Target, a phosphoribulokinase/uridine kinase domain-containing protein from Mesangiospermae: MEISSFSKSNTHYFPSPPPSSSSSACRSDSLLLFNRRHFQCRQSYLSTQPIRIKTILRLKSFSPAKNRFKVSSSQSKETPVLEASCIDEIYDALAARLFPTSAMESNPNSKYIVGIAGPPGAGKSTVASEVTRRINKQWPQKASGVGIDAVNPPDFAIVLPMDGFHLFRHQLDKMENSEEAHARRGAPWTFDQELLLKCLRSLRIEGSVYAPSFDHGVGDPIEDDIFVTLQHKLVIVEGNYLLLEEGAWKEVSSVFDEKWFIDIDIDTAMQRVLKRHISTGKPPDVAKWRIDYNDRPNAELINKSKKNADLIIRSVDL

Starting design, a 66-residue minibinder: MALTPRERLRQAQEALRRLMEKLDPEERLVFFFLELQQPPDITAEDYVEVYRLAKEHAAREKAARA

Modelled complex:
């Protein structure tokens, strides 16, 4: 694994992301079930309050954070590239890059916010979810090293997908050129960039936010479906245009502490998108037309933003 | 008379900010792990208790190393 490309001059599967209720855990039956399991194990008057503090302390030695993911940057240096023969090595390297640095160097009122961009078919959501899963699995082990045992530990990291920031179909219906708006859904101007920026600023200023998710079954956003809490110290935002430096996207891209770009051959990415369109029920000729008319032009625009990344992640063909 | 959920969240965030400023790096790490273990509806009062415990735990760790 080439993790050393991080440090030196520096610098690491998918079942498709399930339609996971984890993004709605704070506001859904999954959140209620999580809270009940956490609280029901200790939910009597005495049990509820003890689960907060008194069952988790024990004496152990402790060291300050030593992990550094910051690459010395100069304008003359090339952007670090992460590649490996196995996708799991990439996920492990990315998780190690983010933890424990963000955990041990957290500012009281700030989040560590990572932006992951790349064209459709690059695997952005998979990278985000797998890195998040590994980090959330690791922090309880680190806590144990300082004598703190976590039972049913809550998430330290959360994914915030850009998909929830699509304009609604009824908003596209009201555009002067609504047929084109629907045909080009997924283009940069078909997203609510202002709402995304507002949510990211709320994370920086207030430490928490309610953000929309996207219902793939309905094909439209669900308002206020994702709750990013004060305890979510690491937020991984993934989306096509997060590194774009045009218009409102430039203000969005300026929010991130780190900017990652998943580099994939466009033809390979478009084949993955074609397969996805067909598997979701599009006739093959309609799917090809959508790629030529919409997905490929979007991918070409997105690739122009690769130069704005702090880290390039080479797509693994497995 | 009761605080709204938004007012309660704001009070929790202010407590977090104020208390973290009073901690050294070792204490902050213990505080961080204790905070993560709290329910998602963490309150300002919970933060005060987490702060107190973090100071106590770090002091015990320091004494154990001496």
């Amino acid at each position: 694994m080439e993790i050393s490309s991080f440090s030196k001059s520096n610098t690491h599967y998918f079942p498709s992301p399930p339609p996971s209720s984890s993004s709605s855990a704070c506001r859904s039956d999954s959140l209620l079930l999580f809270n009940r399991r956490h609280f029901q194990c200790r939910q009597s008057y005495l049990s509820t309050q003890p689960i907060r503090i008194k069952t988790i302390l024990r004496l152990k030695s402790f060291s300050p954070a030593k992990n550094r993911f910051k690459v010395s940057s100069s304008q003359s240096k090339e952007t670090p590239v992460l590649e490996a023969s196995c996708i799991d090595e990439i996920y492990d390297a990315l998780a190690a890059r983010l933890f424990p640095t963000s955990a041990m160097e957290s500012n009281p009122n700030s989040k560590y916010i990572v932006g992951i961009a790349g064209p459709p078919g690059a695997g952005k959501s998979t990278v985000a979810s797998e890195v998040t899963r590994r980090i959330n699995k690791q922090w309880p082990q680190k806590a144990s090293g300082v004598g703190i045992d976590a039972v049913n530990p809550p998430d330290f990291a959360i994914v915030l997908p850009m998909d929830g920031f699509h304009l609604f179909r009824h908003q596209l219906d009201k555009m002067e050129n609504s047929e084109e708006a629907h045909a080009r859904r997924g283009a940069p101007w078909t997203f609510d960039q202002e709402l995304l920026l507002k949510c990211l600023r709320s994370l920086r200023i207030e430490g928490s936010v309610y953000a929309p998710s996207f219902d793939h079954g309905v094909g439209d956003p669900i308002e206020d479906d994702i709750f990013v809490t004060l305890q979510h110290k690491l937020v991984i935002v993934e989306g096509n245009y997060l590194l774009l430096e045009e218009g409102a996207w430039k203000e969005v891209s300026s929010v991130f502490d780190e900017k990652w770009f998943i580099d994939i051959d466009i033809d390979t990415a478009m084949q993955r998108v074609l397969k996805r369109h067909i598997s979701t029920g599009k006739p093959p000729d309609v799917a090809k037309w959508r790629i030529d008319y919409n997905d490929r032009p979007n991918a070409e625009l997105i690739n122009k933003s690769k130069k704005n990344a702090d880290l390039i992640i080479r797509s693994v063909d497995l | 008379m009761a605080l709204t959920p938004r007012e309660r969240l704001r009070q929790a965030q202010e407590a977090l900010r104020r208390l973290m400023e009073k901690l050294d790096p070792e204490e902050r790490l213990v505080f961080f792990f204790l905070e993560l273990q709290q329910p998602p509806d963490i309150t300002a009062e919970d933060y005060v208790e987490v702060y107190r415990l973090a100071k106590e735990h770090a002091a015990r760790e320091k004494a154990a190393r001496a």

In the starting model, binder helix 2 lay across a largely nonpolar target surface that included W139, A143, V146, I148 and F156. Helix 1 met target P108, I205, E206 and L230, the loop after helix 2 hydrogen-bonded to target Q231, and helix 3 reached target R52 and V146. All structures and binding outcomes described here were computed, not measured.

Trial 1 introduced V50M in helix 3 and was predicted to impair binding. The valine had only grazed target I53, and the methionine variant could not be placed reliably on the target, so the contacts offered no explanation. The starting design remained the current lead.

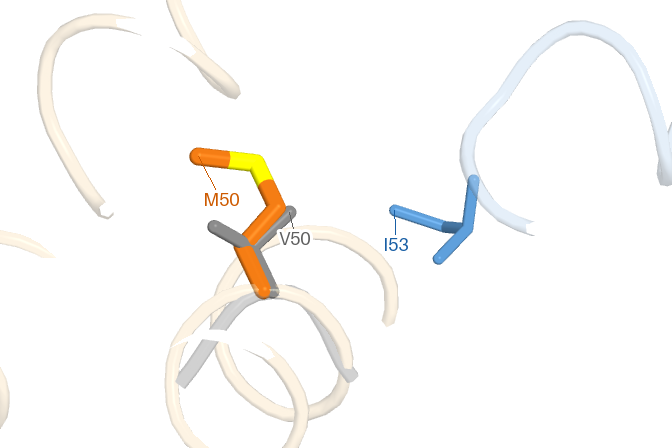
V50M is overlaid on the earlier pose, with the old side chain in gray, the new one in orange and target I53 in blue. Only one of the repeated predictions is pictured each time, with dashes for its possible hydrogen bonds; the text goes by what most predictions agree on, which may be fewer bonds.

In trial 2, L9M left predicted binding about the same and was not kept. Both side chains rested against target L230 from helix 1, suggesting that either flexible, nonpolar residue could supply this contact.

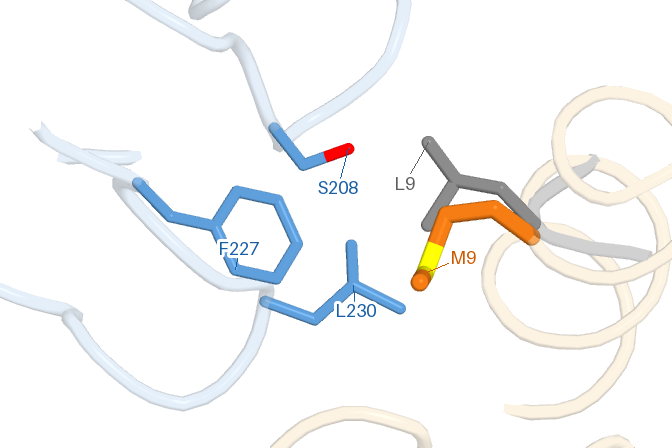
L9M is shown with target S208, F227 and L230.

With Q13N, in trial 3, predicted binding was far stronger. The glutamine in helix 1 had hydrogen-bonded to the backbone of target I205 and E206 while touching E206 and L230. Asparagine retained the packing and the bond to I205, and the binder settled into a different position. An amide one methylene shorter may have let the helix sit more favorably against the target backbone, although no added contact accounted for so large a gain. This variant became the current lead.

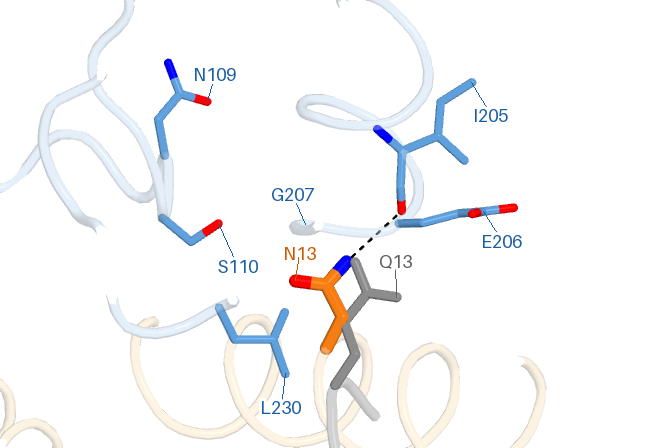
Q13N is shown with target I205, E206, G207 and L230.

Trial 4 added Q37Y at the end of helix 2 and was predicted to improve binding. In the current lead, the glutamine touched only target A150. Tyrosine contacted target F34, W139, A150, P153 and P154 and hydrogen-bonded to the backbone of V151. Its broad ring and polar hydroxyl probably suited this mix of aromatic residues, prolines and exposed backbone. As the binder moved, its P40 met target F227, while its N13 lost the bond to target I205 and its L29 and F33 left target M104. The substitution was carried forward, giving Q13N/Q37Y.

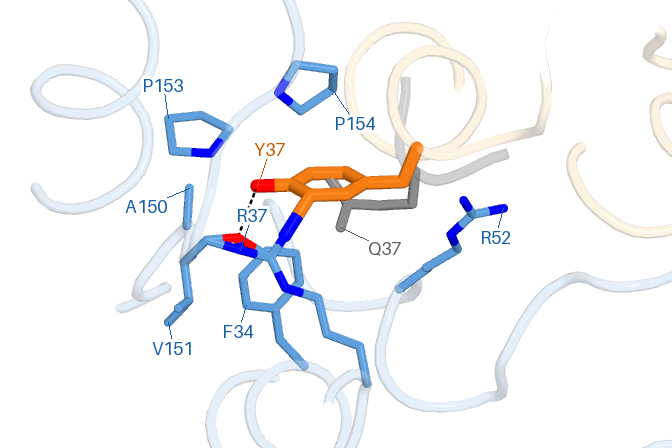
Q37Y is shown among target F34, A150, V151, P153 and P154.

L3I, in trial 5, made no appreciable difference to predicted binding and was set aside. Although the binder's placement changed, neither residue made a lasting target contact from this position in the N-terminal loop.

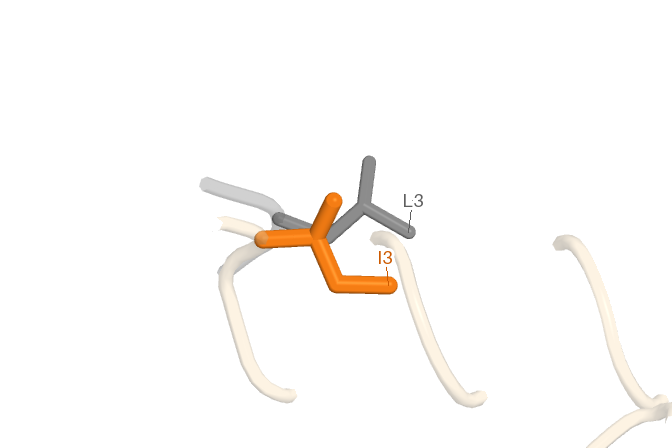
L3I is shown with no target residue near enough to be drawn.

Trial 6 tested L29I in helix 2, and predicted binding was far weaker. The leucine lay against target F62 in the current lead, whereas the variant gave no dependable bound arrangement. Isoleucine branches next to the backbone and is less favorable in helices, so it may have disturbed local packing despite its equal size. Leucine was retained.

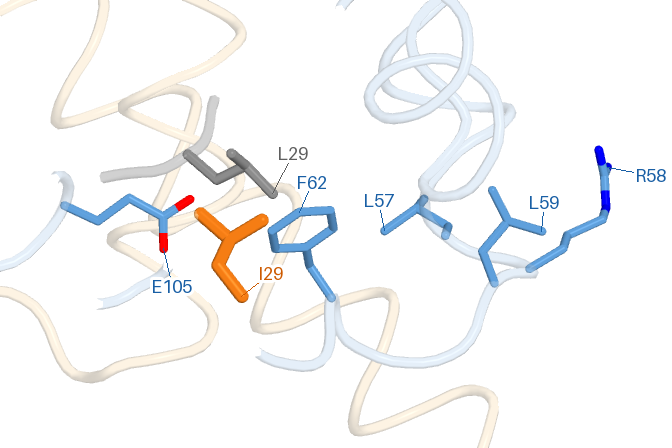
L29I is shown with target L57, L59, F62 and E105.

Q38Y was predicted to improve binding in trial 7. Both residues, in the loop after helix 2, hydrogen-bonded to target Q231 through their backbone, and the tyrosine ring added no consistent contact of its own. The binder repositioned, however, bringing its L29 against target M104, its L36 against target P154 and its I42 against target Q231. The benefit may therefore have been indirect. Q13N/Q37Y/Q38Y became the current lead.

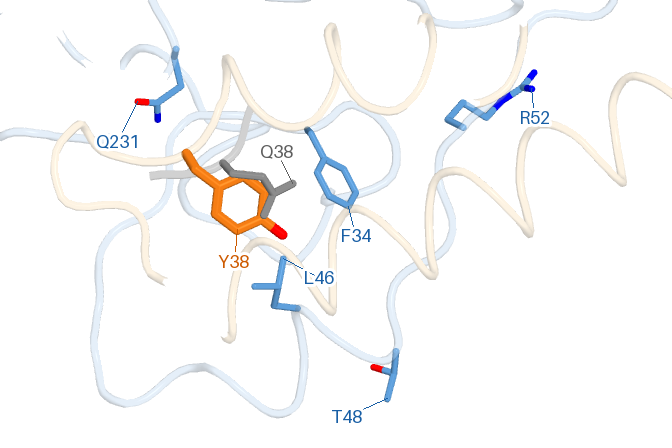
Q38Y is shown with target F34, L46, T48, R52 and Q231.

In trial 8, F33L was predicted to impair binding severely and was rejected. From helix 2, the phenylalanine had spanned target W139, K142, A143, V146 and I148, but leucine fell short of V146 and I148. Binder V30 also lost those partners, and binder R17 lost its hydrogen bond to the backbone of target R204. New contacts from binder L34 and Y37 to target I148 did not compensate. The site appeared to need the reach and flat face of the ring as well as its hydrophobicity.

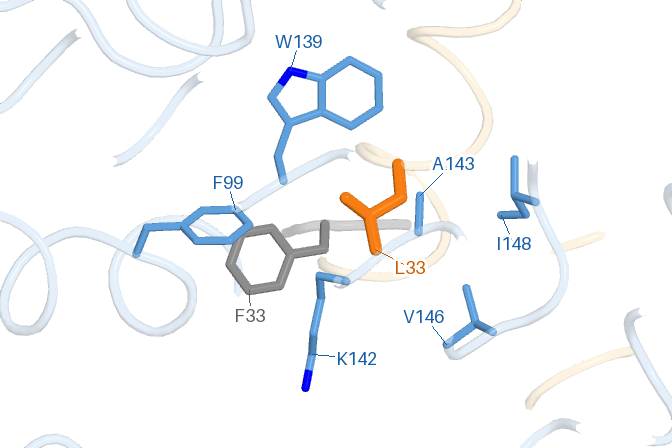
F33L is shown among target W139, K142, A143, V146 and I148.

Trial 9 placed E61L in helix 3, with little effect on predicted binding. The glutamate had skimmed target V146 and G147. Leucine made fuller contact with V146, and in the adjusted complex binder L34 reached target I148. Extra nonpolar contact at this edge seemed to add little, and the current lead stood.

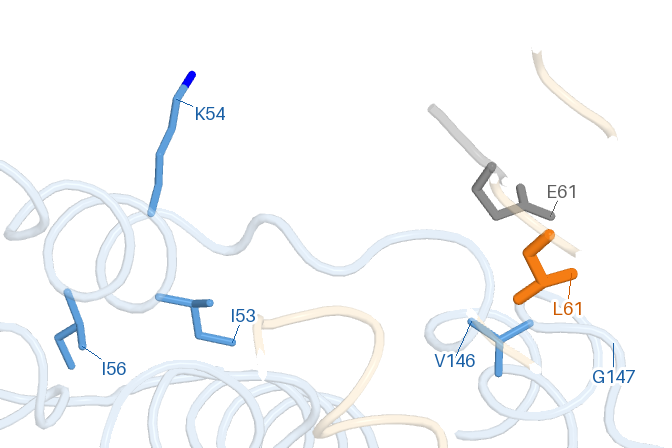
E61L is shown with target I53, K54, I56, V146 and G147.

F33S, in trial 10, gave much weaker predicted binding and was discarded. Of the phenylalanine's target partners, serine kept only W139. The binder moved, separating its V30 from target V146 and I148 and its M20 from target P108, although its Y37 gained target I148. As with leucine, a smaller side chain probably left the nonpolar patch poorly covered and unseated neighboring residues.

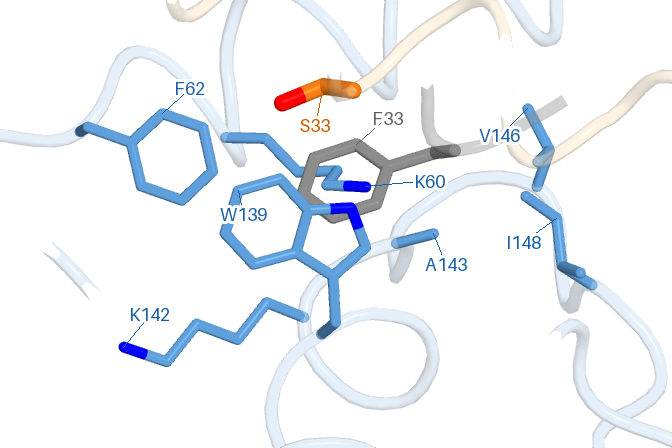
F33S is shown among target W139, K142, A143, V146 and I148.

Trial 11 introduced V30F in helix 2, and predicted binding weakened sharply. The valine had fitted against target V146 and I148, whereas phenylalanine found no stable partner. In the altered complex, binder L36 and Y37 lost target P154, and Y37 also lost its packing against target V151. Gains between binder R17 and target I205, and between binder Y37 and target D149, did not offset this. The ring was probably too bulky for the space, and valine was kept.

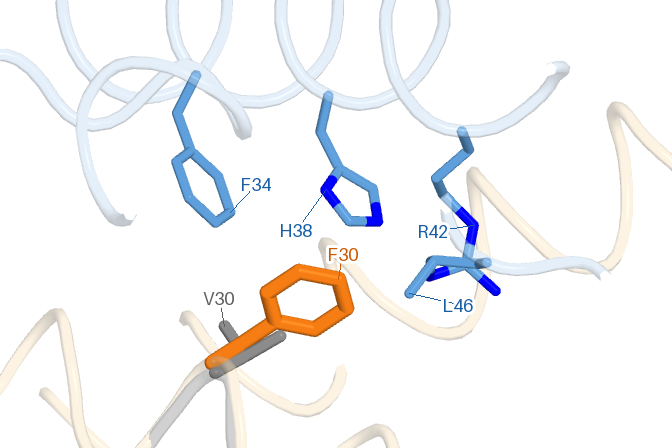
V30F is shown in the variant's pose with target F34, H38, R42 and L46.

For R6K, in trial 12, predicted binding was essentially unchanged. The arginine in helix 1 formed a salt bridge with target E206, which lysine only brushed in the repositioned binder. That charge pair thus appeared dispensable, but the substitution offered no advantage and was not adopted.

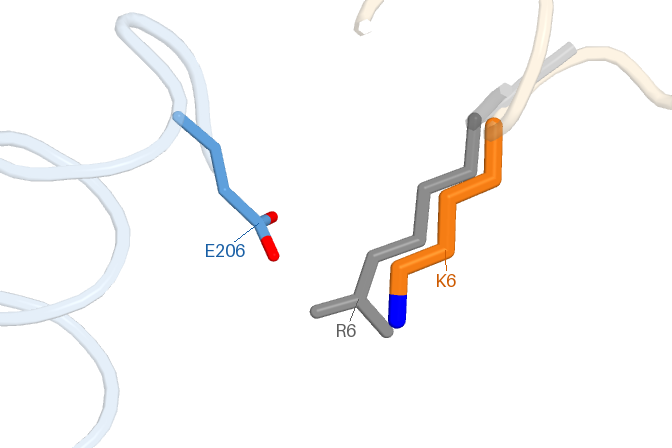
R6K is shown beside target E206.

Trial 13 tested R60V in helix 3 and was predicted to be neutral for binding. Neither residue engaged the target consistently. A change in placement let binder R17 bond to the backbone of target I205 and binder L34 touch target I148, without evident benefit. The current lead was retained.

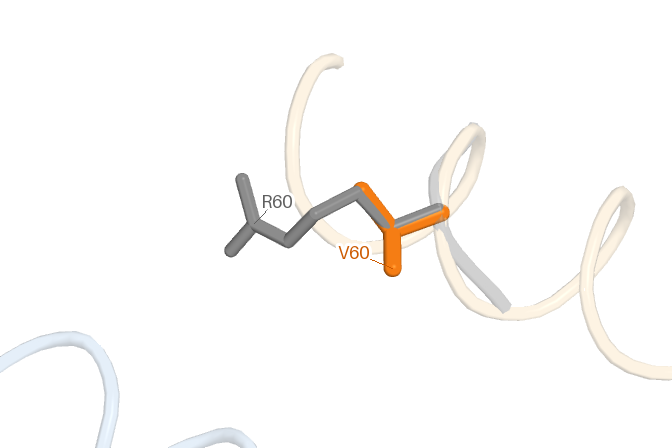
R60V is shown with no target residue within drawing distance.

R17Y, in trial 14, also left predicted binding about level and was not kept. The arginine in helix 1 had hydrogen-bonded to the backbone of target R204. With the binder reseated, tyrosine instead lay against target N109 and bonded to its backbone, so one interaction may simply have replaced the other.

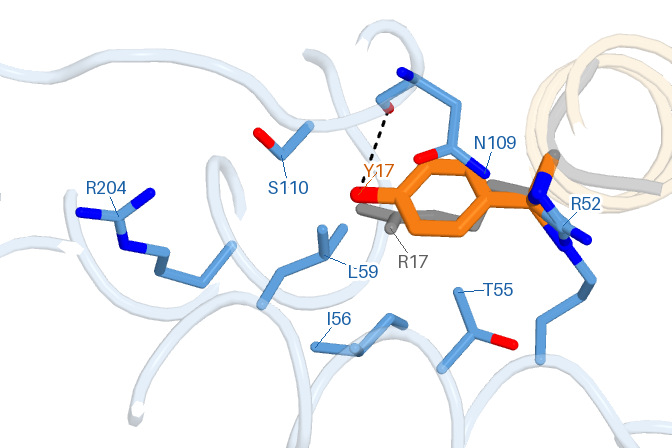
R17Y is shown with nearby target residues, including N109, S110 and R204.

In trial 15, M20T produced no clear change in predicted binding and was not carried forward. Threonine preserved the contact from helix 1 to target P108. The accompanying movement brought binder F32 to target P108 and binder F33 to target M104, but parted binder R17 from target R204 and binder P40 from target T229. These changes may have roughly cancelled.

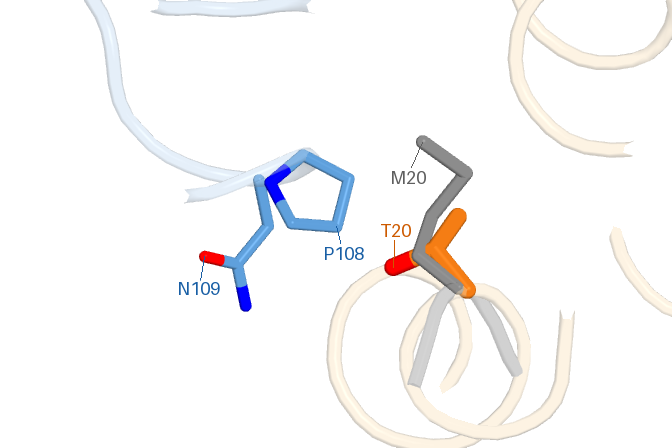
M20T is shown beside target P108 and N109.

The best design in the series was Q13N/Q37Y/Q38Y, with far stronger predicted binding than the start and a confidently modelled interface. Its sequence was: MALTPRERLRQANEALRRLMEKLDPEERLVFFFLELYYPPDITAEDYVEVYRLAKEHAAREKAARA

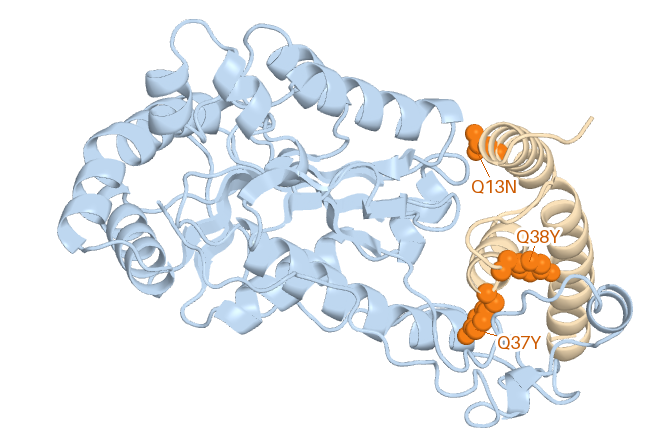
The final complex is shown with the target in pale blue, the binder in pale orange and the side chains of Q13N/Q37Y/Q38Y as orange spheres.

Overall, the predictions favored a binder whose helix 2 closely matched the target's nonpolar surface. That meant phenylalanine at binder position 33 to span target W139, V146 and I148, a compact valine at binder position 30, and leucine at 29. Tyrosine was favored at binder position 37, where it combined ring packing with a bond to the backbone of target V151. Outside that helix, asparagine was preferred to glutamine at binder position 13, and it bonded to the backbone of target I205 and E206 in the final model. Tyrosine was preferred at binder position 38, in the loop held by target Q231, although its own contacts did not explain why.

The substitutions tested at binder positions 3, 6, 9, 17, 20, 60 and 61 made little predicted difference. The predictions argued strongly against smaller, nonaromatic residues at position 33, a bulky ring at 30 and isoleucine at 29, and also disfavored methionine at 50.